Q: Which surface of the target does this binder cover? The target is the H/ACA RNA-protein complex protein Gar1 from Candidatus Marsarchaeota: MKKLGKVLHVSPVTKRLILRCSEQLLPKGYVVDATGFVVGKIDDVFGPVTRPYCAVKLARGIDPEKYVGSQLFVVDVAEKSKNLRKAY

The starting design is a 66-residue minibinder: SEYAEEQLEKLKPYLSEKEVKELRRVFKAPKGSIVEITFFGKRQPFYASKSPDDFLSALAREILNQ

Co-folded model of the target and the binder:
Amino acid sequence: MKKLGKVLHVSPVTKRLILRCSEQLLPKGYVVDATGFVVGKIDDVFGPVTRPYCAVKLARGIDPEKYVGSQLFVVDVAEKSKNLRKAY
Amino acid sequence: SEYAEEQLEKLKPYLSEKEVKELRRVFKAPKGSIVEITFFGKRQPFYASKSPDDFLSALAREILNQ
Repeated sequence: MKKLGKVLHVSPVTKRLILRCSEQLLPKGYVVDATGFVVGKIDDVFGPVTRPYCAVKLARGIDPEKYVGSQLFVVDVAEKSKNLRKAY
Repeated sequence: SEYAEEQLEKLKPYLSEKEVKELRRVFKAPKGSIVEITFFGKRQPFYASKSPDDFLSALAREILNQ
């Protein structure tokens, strides 16, 4: 589980979560919260190359405002399989 | 989109006419590409966004909420 960034705000039109992210990551896994629940996936990387933003597209049924100010994380596909068992 | 243009209008007092034109060029660039623009007087590379709405929501918040 690798830190992605802290959610800055919800994009009003797209309802994606906007956060700053590492320029090196990117988007080979699922985005999870601190409890390991899968919240979505990185859908876009934009802005200054040295301090980029990421847009996270949320899974259906998740309230985007719940995560504003929260730290999010990225997990690999293999770790997602383990986390799915834990998340029920 | 109407939201994106509204945000850009809010940013214009902080940006030169050339900087505004260069931001619009970023919006036209192929997604995932890197476009070098002048931004706040510094020449720097930007990732092109899939969404001007997301892009301008982030920039407006950063610039107006400093």

A: It covers a patch of strands and adjoining loops. The binder's second strand pairs with the backbone of target Gly47 and Val49, the following loop meets target Asp43 and Asp44, and the third helix lies across target His9, Phe46 and Tyr53. All structures and outcomes here are computed predictions, plausible but untested by experiment.

Q: I need a binder at least as good as the starting design, our first incumbent. Does P45K+D54L clear that bar?

A: No, it is predicted to fall short. Binder Asp54, on the third helix, hydrogen bonds to target Ser11 and Thr14 and forms a salt bridge with Arg16. Leucine fills the site but makes none of these bonds, a likely cost. Binder Lys50 also loses its polar links to target Asp43 and Asp44, although binder Lys31 moves in. Binder Lys45 keeps proline's contacts with target Val49.

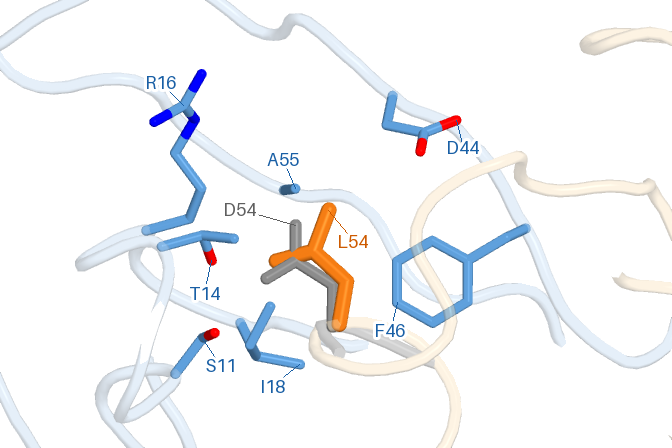
D54L, with the old side chain gray, the new one orange and target residues blue, including Ser11, Thr14 and Arg16. These views use one predicted model apiece and draw its polar contacts as dashes; only those that persist from model to model count as bonds in the text.

Q: Is F55L+R61H a stronger binder than the incumbent?

A: No, it is modelled as equivalent, so the incumbent stays. On the binder's third helix, Leu55 still touches target Phe46 but no longer Gly47, and binder Ala58 loses target Phe46. Binder His61 trades arginine's hydrogen bond to the target Leu8 backbone for packing against that residue, while staying against His9.

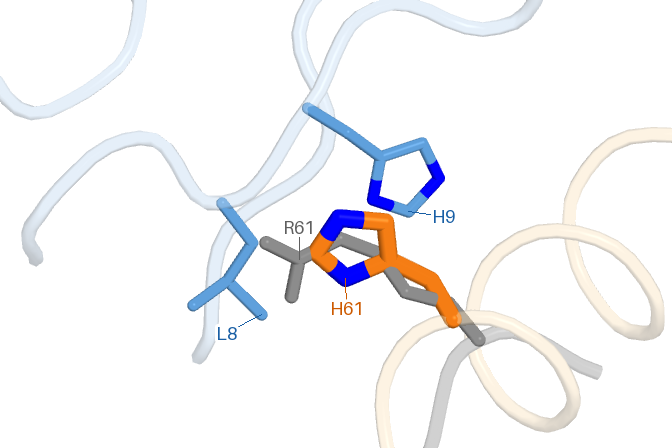
R61H beside target Leu8 and His9.

Q: Would ordering P45K+L56M give me a better binder than I have now?

A: Yes, a better one by prediction, and both edits carry forward. The contacts hardly explain it. Binder Lys45 pairs with target Val49 as proline does, and neither residue at binder position 56 steadily touches the target. Binder Ser57 gains target Ser11, while binder Phe55 loses target Gly47. Lysine generally suits a strand better than proline, but neither edit can be credited alone.

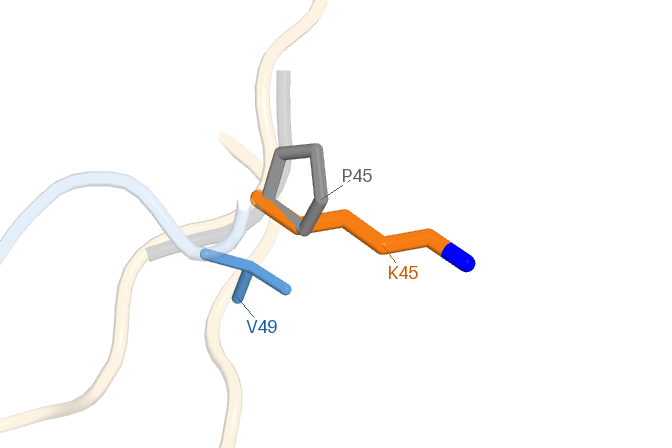
P45K next to target Val49.

Q: What's the binding outcome of F27M?

A: A predicted improvement, so this becomes the incumbent. Position 27, on the binder's second helix, has no lasting target contact before or after, and binder Ile34 actually loses touch with target Val49. Flexible methionine may suit the binder's own packing, but that is an inference.

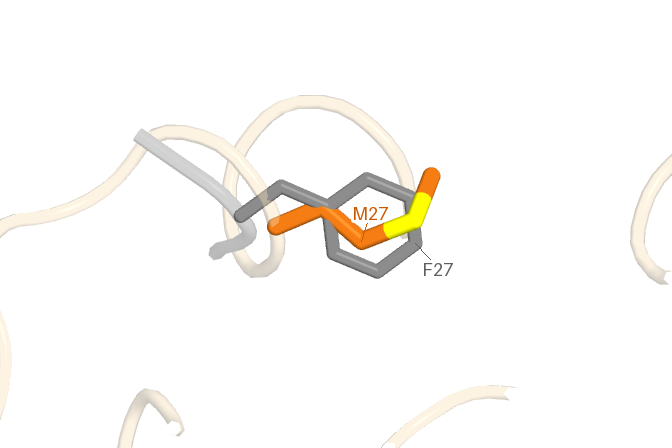
F27M, with no target residue near enough to draw.

Q: Does F46L+A48Y+E62Y make the binder bind the target better?

A: No, it is expected to bind far worse. Binder Glu62, on the third helix, forms a salt bridge with target Arg20 and a hydrogen bond with Tyr53; uncharged tyrosine only grazes them. Binder Asp54 also ends up near the like-charged target Asp44. On the binder's strand, Leu46 still meets target Gly47 and Pro48, while binder Tyr48 adds bulk without gaining contact. The lost charge pair probably contributes, though it is not isolated.

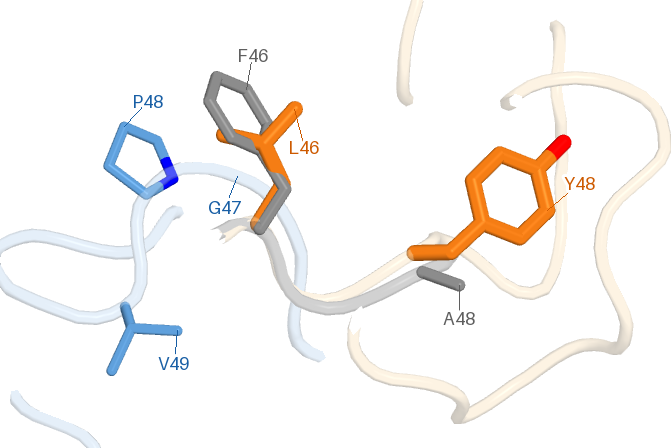
F46L+A48Y near target Gly47, Pro48 and Val49.

Q: Does Y47F+A48G+S49T leave affinity intact?

A: Yes, predicted affinity is intact, and the incumbent stays. Lacking a hydroxyl, binder Phe47 drops the incumbent's hydrogen bond to target Glu23, but keeps the backbone bond to Gly47 and the ring packing against target Val45, Phe46, Val49 and Pro52. Binder Thr49, like serine, hydrogen bonds to target Asp44, and binder position 48 remains marginal to the interface.

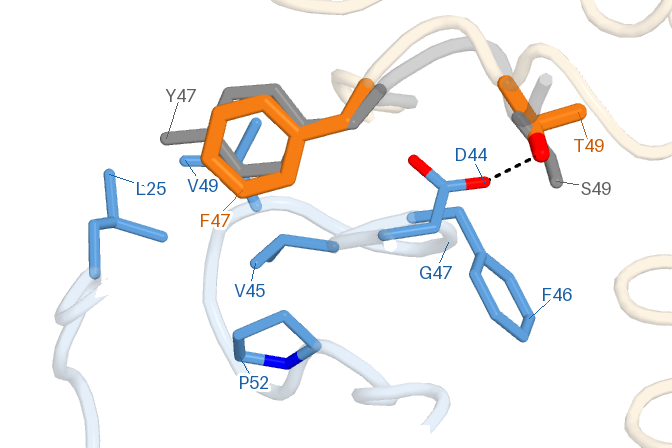
Y47F+S49T with target Asp44, Phe46, Val49 and Pro52.

Q: I need to at least match the incumbent. Does K45I+A48L+R61Q manage that?

A: No, it falls far short in the prediction, and the contacts say little about why. Binder Ile45 keeps target Val49, and binder Gln61 rests on target His9, which is all Arg61 does in this incumbent. The one loss is binder Tyr47's packing against target Pro52. A bulky neighbour at position 48 might disturb the binder's strand, but the other edits may matter too.

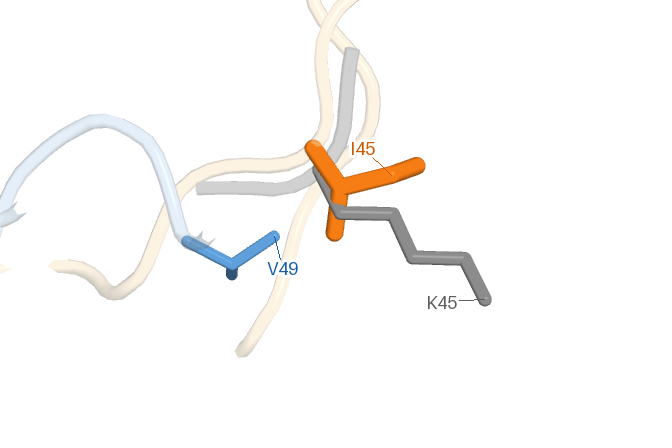
K45I next to target Val49.

Q: Is Q7L+K45Y+M56L stronger than the incumbent?

A: No, it is computed to be weaker, with no contact change to explain it. Binder Tyr45 retains the backbone bond and packing with target Val49, while binder positions 7 and 56 stay off the interface. The trial removes both Lys45 and Met56, which fits their joint benefit without separating them from each other or from Q7L.

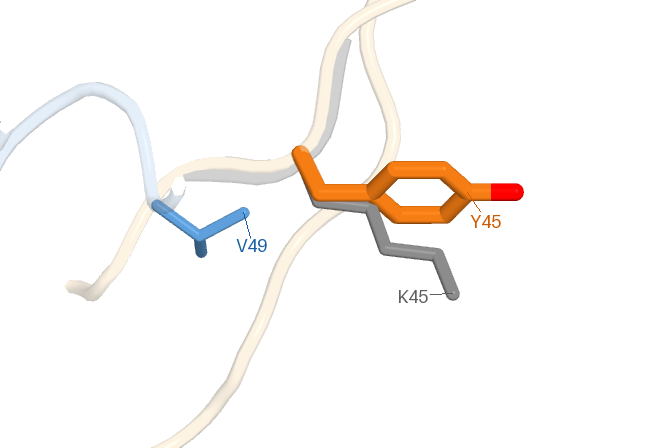
K45Y next to target Val49.

Q: Would ordering Q44I+S49K get me a better binder?

A: No, the prediction is a much worse one. In the binder's loop, Lys49 still leans on target Phe46 but loses serine's hydrogen bond to Asp44, and forms no salt bridge despite its opposite charge. It may be too long for the site. Binder Ile44 packs more fully against target Pro48 than glutamine does, though its separate effect is unknown.

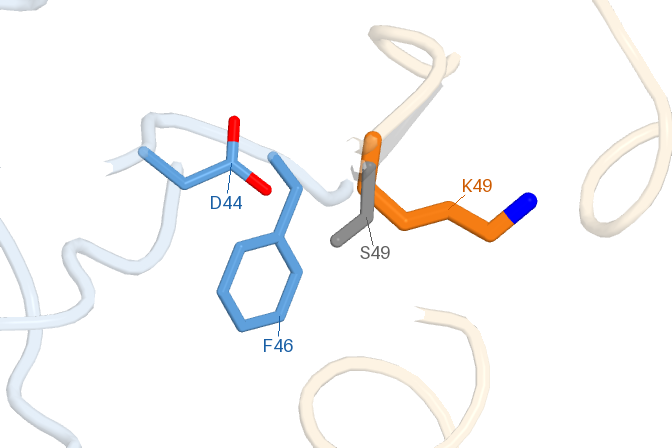
S49K beside target Asp44 and Phe46.

Q: What's the binding outcome of D54L alone?

A: A predicted reduction. Binder Leu54 touches target Thr14, Arg16, Asp44, Phe46 and Ala55, but gives up the hydrogen bonds to Ser11 and Thr14 and the salt bridge to Arg16. Binder Lys31 gains a bond to the target Asp43 backbone, evidently not enough to compensate. This isolates the edit and suggests that a site lined with hydroxyls and arginine prefers a carboxylate.

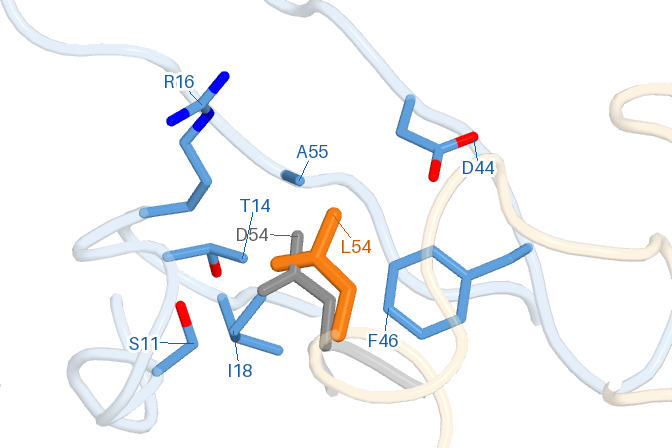
D54L among target Ser11, Thr14, Arg16 and Phe46.

Q: Quick question: does P13A+K21E improve binding?

A: No, modelled binding stays about the same, and neither edit is kept. These positions on the binder's first and second helices make no steady target contact either way, which may be why even a charge reversal is tolerated.

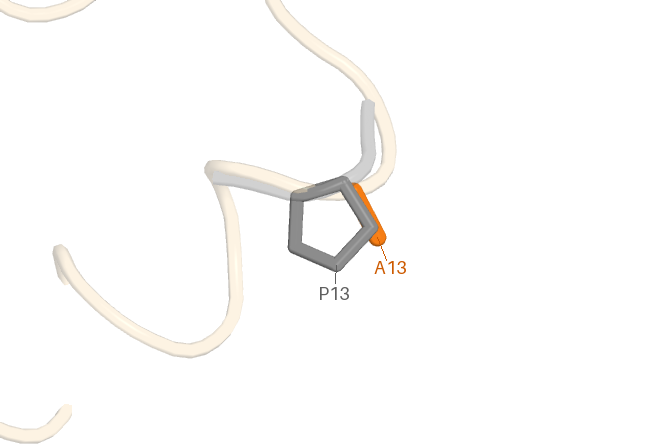
P13A, with no target residue within drawing range.

Q: Does S49N+D53I+F55L preserve affinity?

A: No, predicted affinity drops sharply. The edited residues keep their partners: binder Asn49 bonds to target Asp44, binder Ile53 touches target Val13, and binder Leu55 touches target Phe46. However, binder Ser57 loses its hydrogen bond to target His9, and binder Ala58 leaves target Phe46. The third helix may sit less well, even though binder Glu62 gains a salt bridge to target Arg51. No single edit can be blamed.

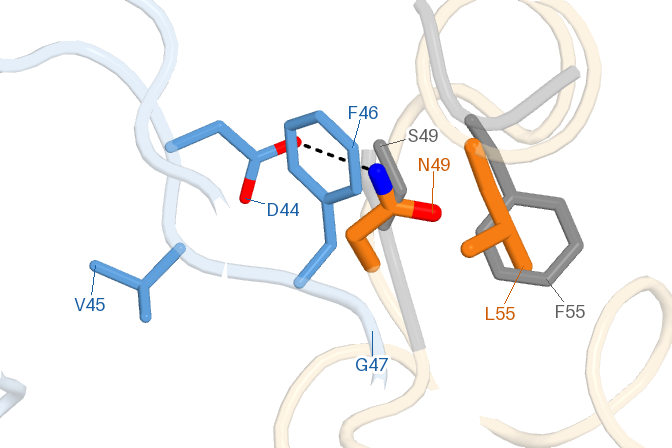
S49N+F55L near target Asp44, Val45, Phe46 and Gly47.

Q: My bar is still the incumbent. Does Y3Q+F46P+A58I clear it?

A: No, it is predicted to fall far short, and the binder cannot be placed reliably, so its new contacts are unknown. In the incumbent, binder Tyr3 covers target Pro12 and Val13, binder Phe46 meets target Gly47 and Pro48, and binder Ala58 nestles against target Phe46 and Tyr53. Glutamine could lose ring packing, proline could distort the strand, and isoleucine could crowd the helix.

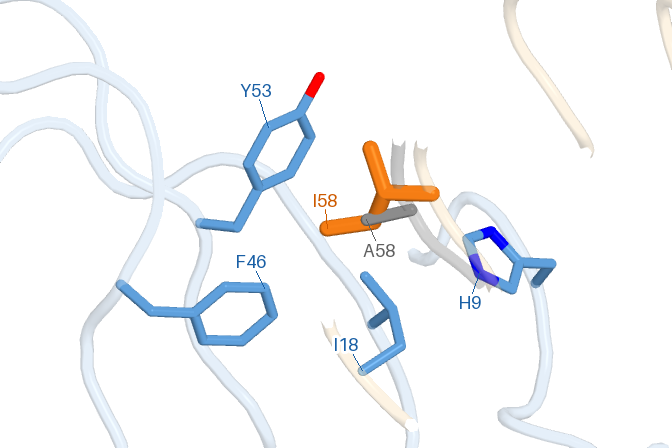
A58I with target His9, Ile18, Phe46 and Tyr53.

Q: Is R61Y stronger than the incumbent?

A: No, it is computed to be equivalent and is not adopted. Binder Tyr61 keeps target His9 and adds packing with target Leu8 and a hydrogen bond to its backbone. The backbone of binder Ser57 also bonds to target His9. Extra contacts need not raise predicted affinity.

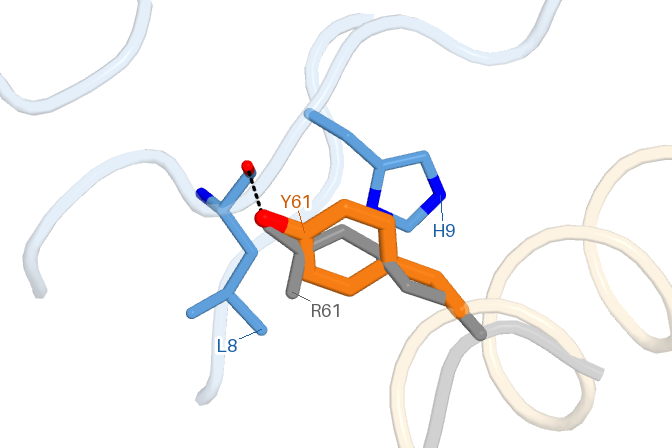
R61Y beside target Leu8 and His9.

Q: Would K21E+F40P+Q44G be a better binder to order?

A: No, it is expected to be worse. Binder Gly44 loses only glutamine's faint touch on target Pro48, and binder positions 21 and 40 remain off the interface, so contacts explain little. Proline in the loop or glycine in the strand might unsettle the binder's fold.

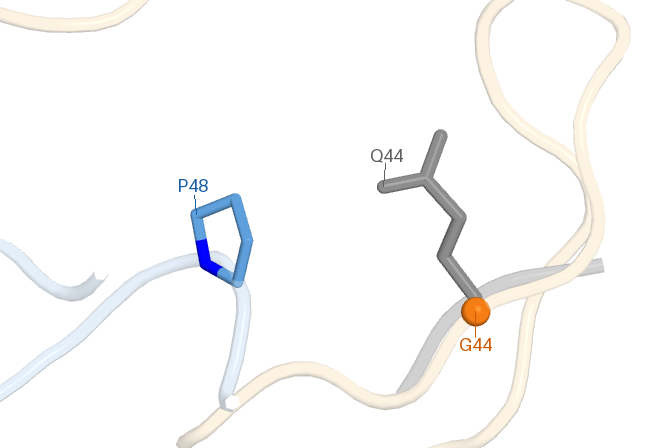
Q44G near target Pro48.

Q: What's the binding outcome of E2F+E22D+R61H?

A: A predicted improvement, and all three edits are kept. Binder His61 packs against target Leu8 as well as His9. The backbone of binder Ser57 gains a hydrogen bond to target His9, and binder Glu62 adds a salt bridge to target Arg51. Binder positions 2 and 22 make no stable target contact. A better-seated third helix is plausible, but R61H brings no gain alongside F55L, so it cannot take sole credit.

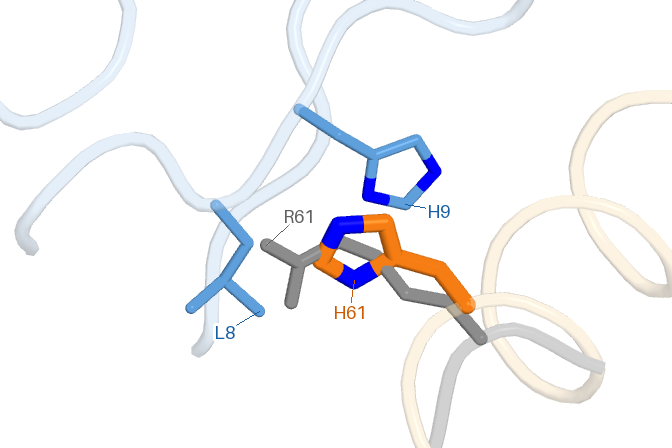
R61H with target Leu8 and His9.

Q: Which design is best overall?

A: That one, carrying E2F+E22D+F27M+P45K+L56M+R61H. It is predicted to bind far better than the start, with a confidently modelled interface. Its sequence is: SFYAEEQLEKLKPYLSEKEVKDLRRVMKAPKGSIVEITFFGKRQKFYASKSPDDFMSALAHEILNQ

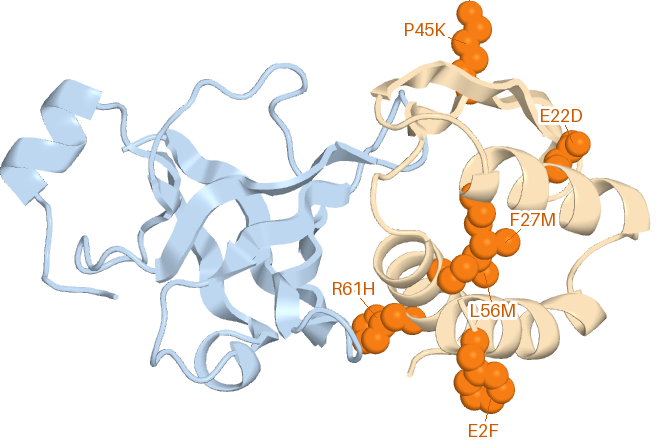
The final complex, with the target pale blue, the binder pale orange and side chains that differ from the start as orange spheres.

Q: What does this target want from a binder?

A: The predictions favor a strand paired through binder positions 45 and 47 with target Val49 and Gly47, with an aromatic ring at binder position 47. In the binder's loop, they favor a small hydroxyl side chain at 49 for target Asp44, and retain lysine at 50 for target Asp43. On the third helix, the best design has aspartate at 54 for target Ser11, Thr14 and Arg16, small residues at 57 and 58, histidine at the fairly tolerant position 61, and glutamate at 62 for target Arg20, Arg51 and Tyr53. Binder Met27, and Lys45 together with Met56, are favored for less visible reasons.

The predictions argue against swapping binder Asp54 for leucine. Less certainly, since these edits come in groups, they disfavor bulk at binder positions 48 and 58, lysine at 49, losing the charge at 62, and proline at 40 or 46.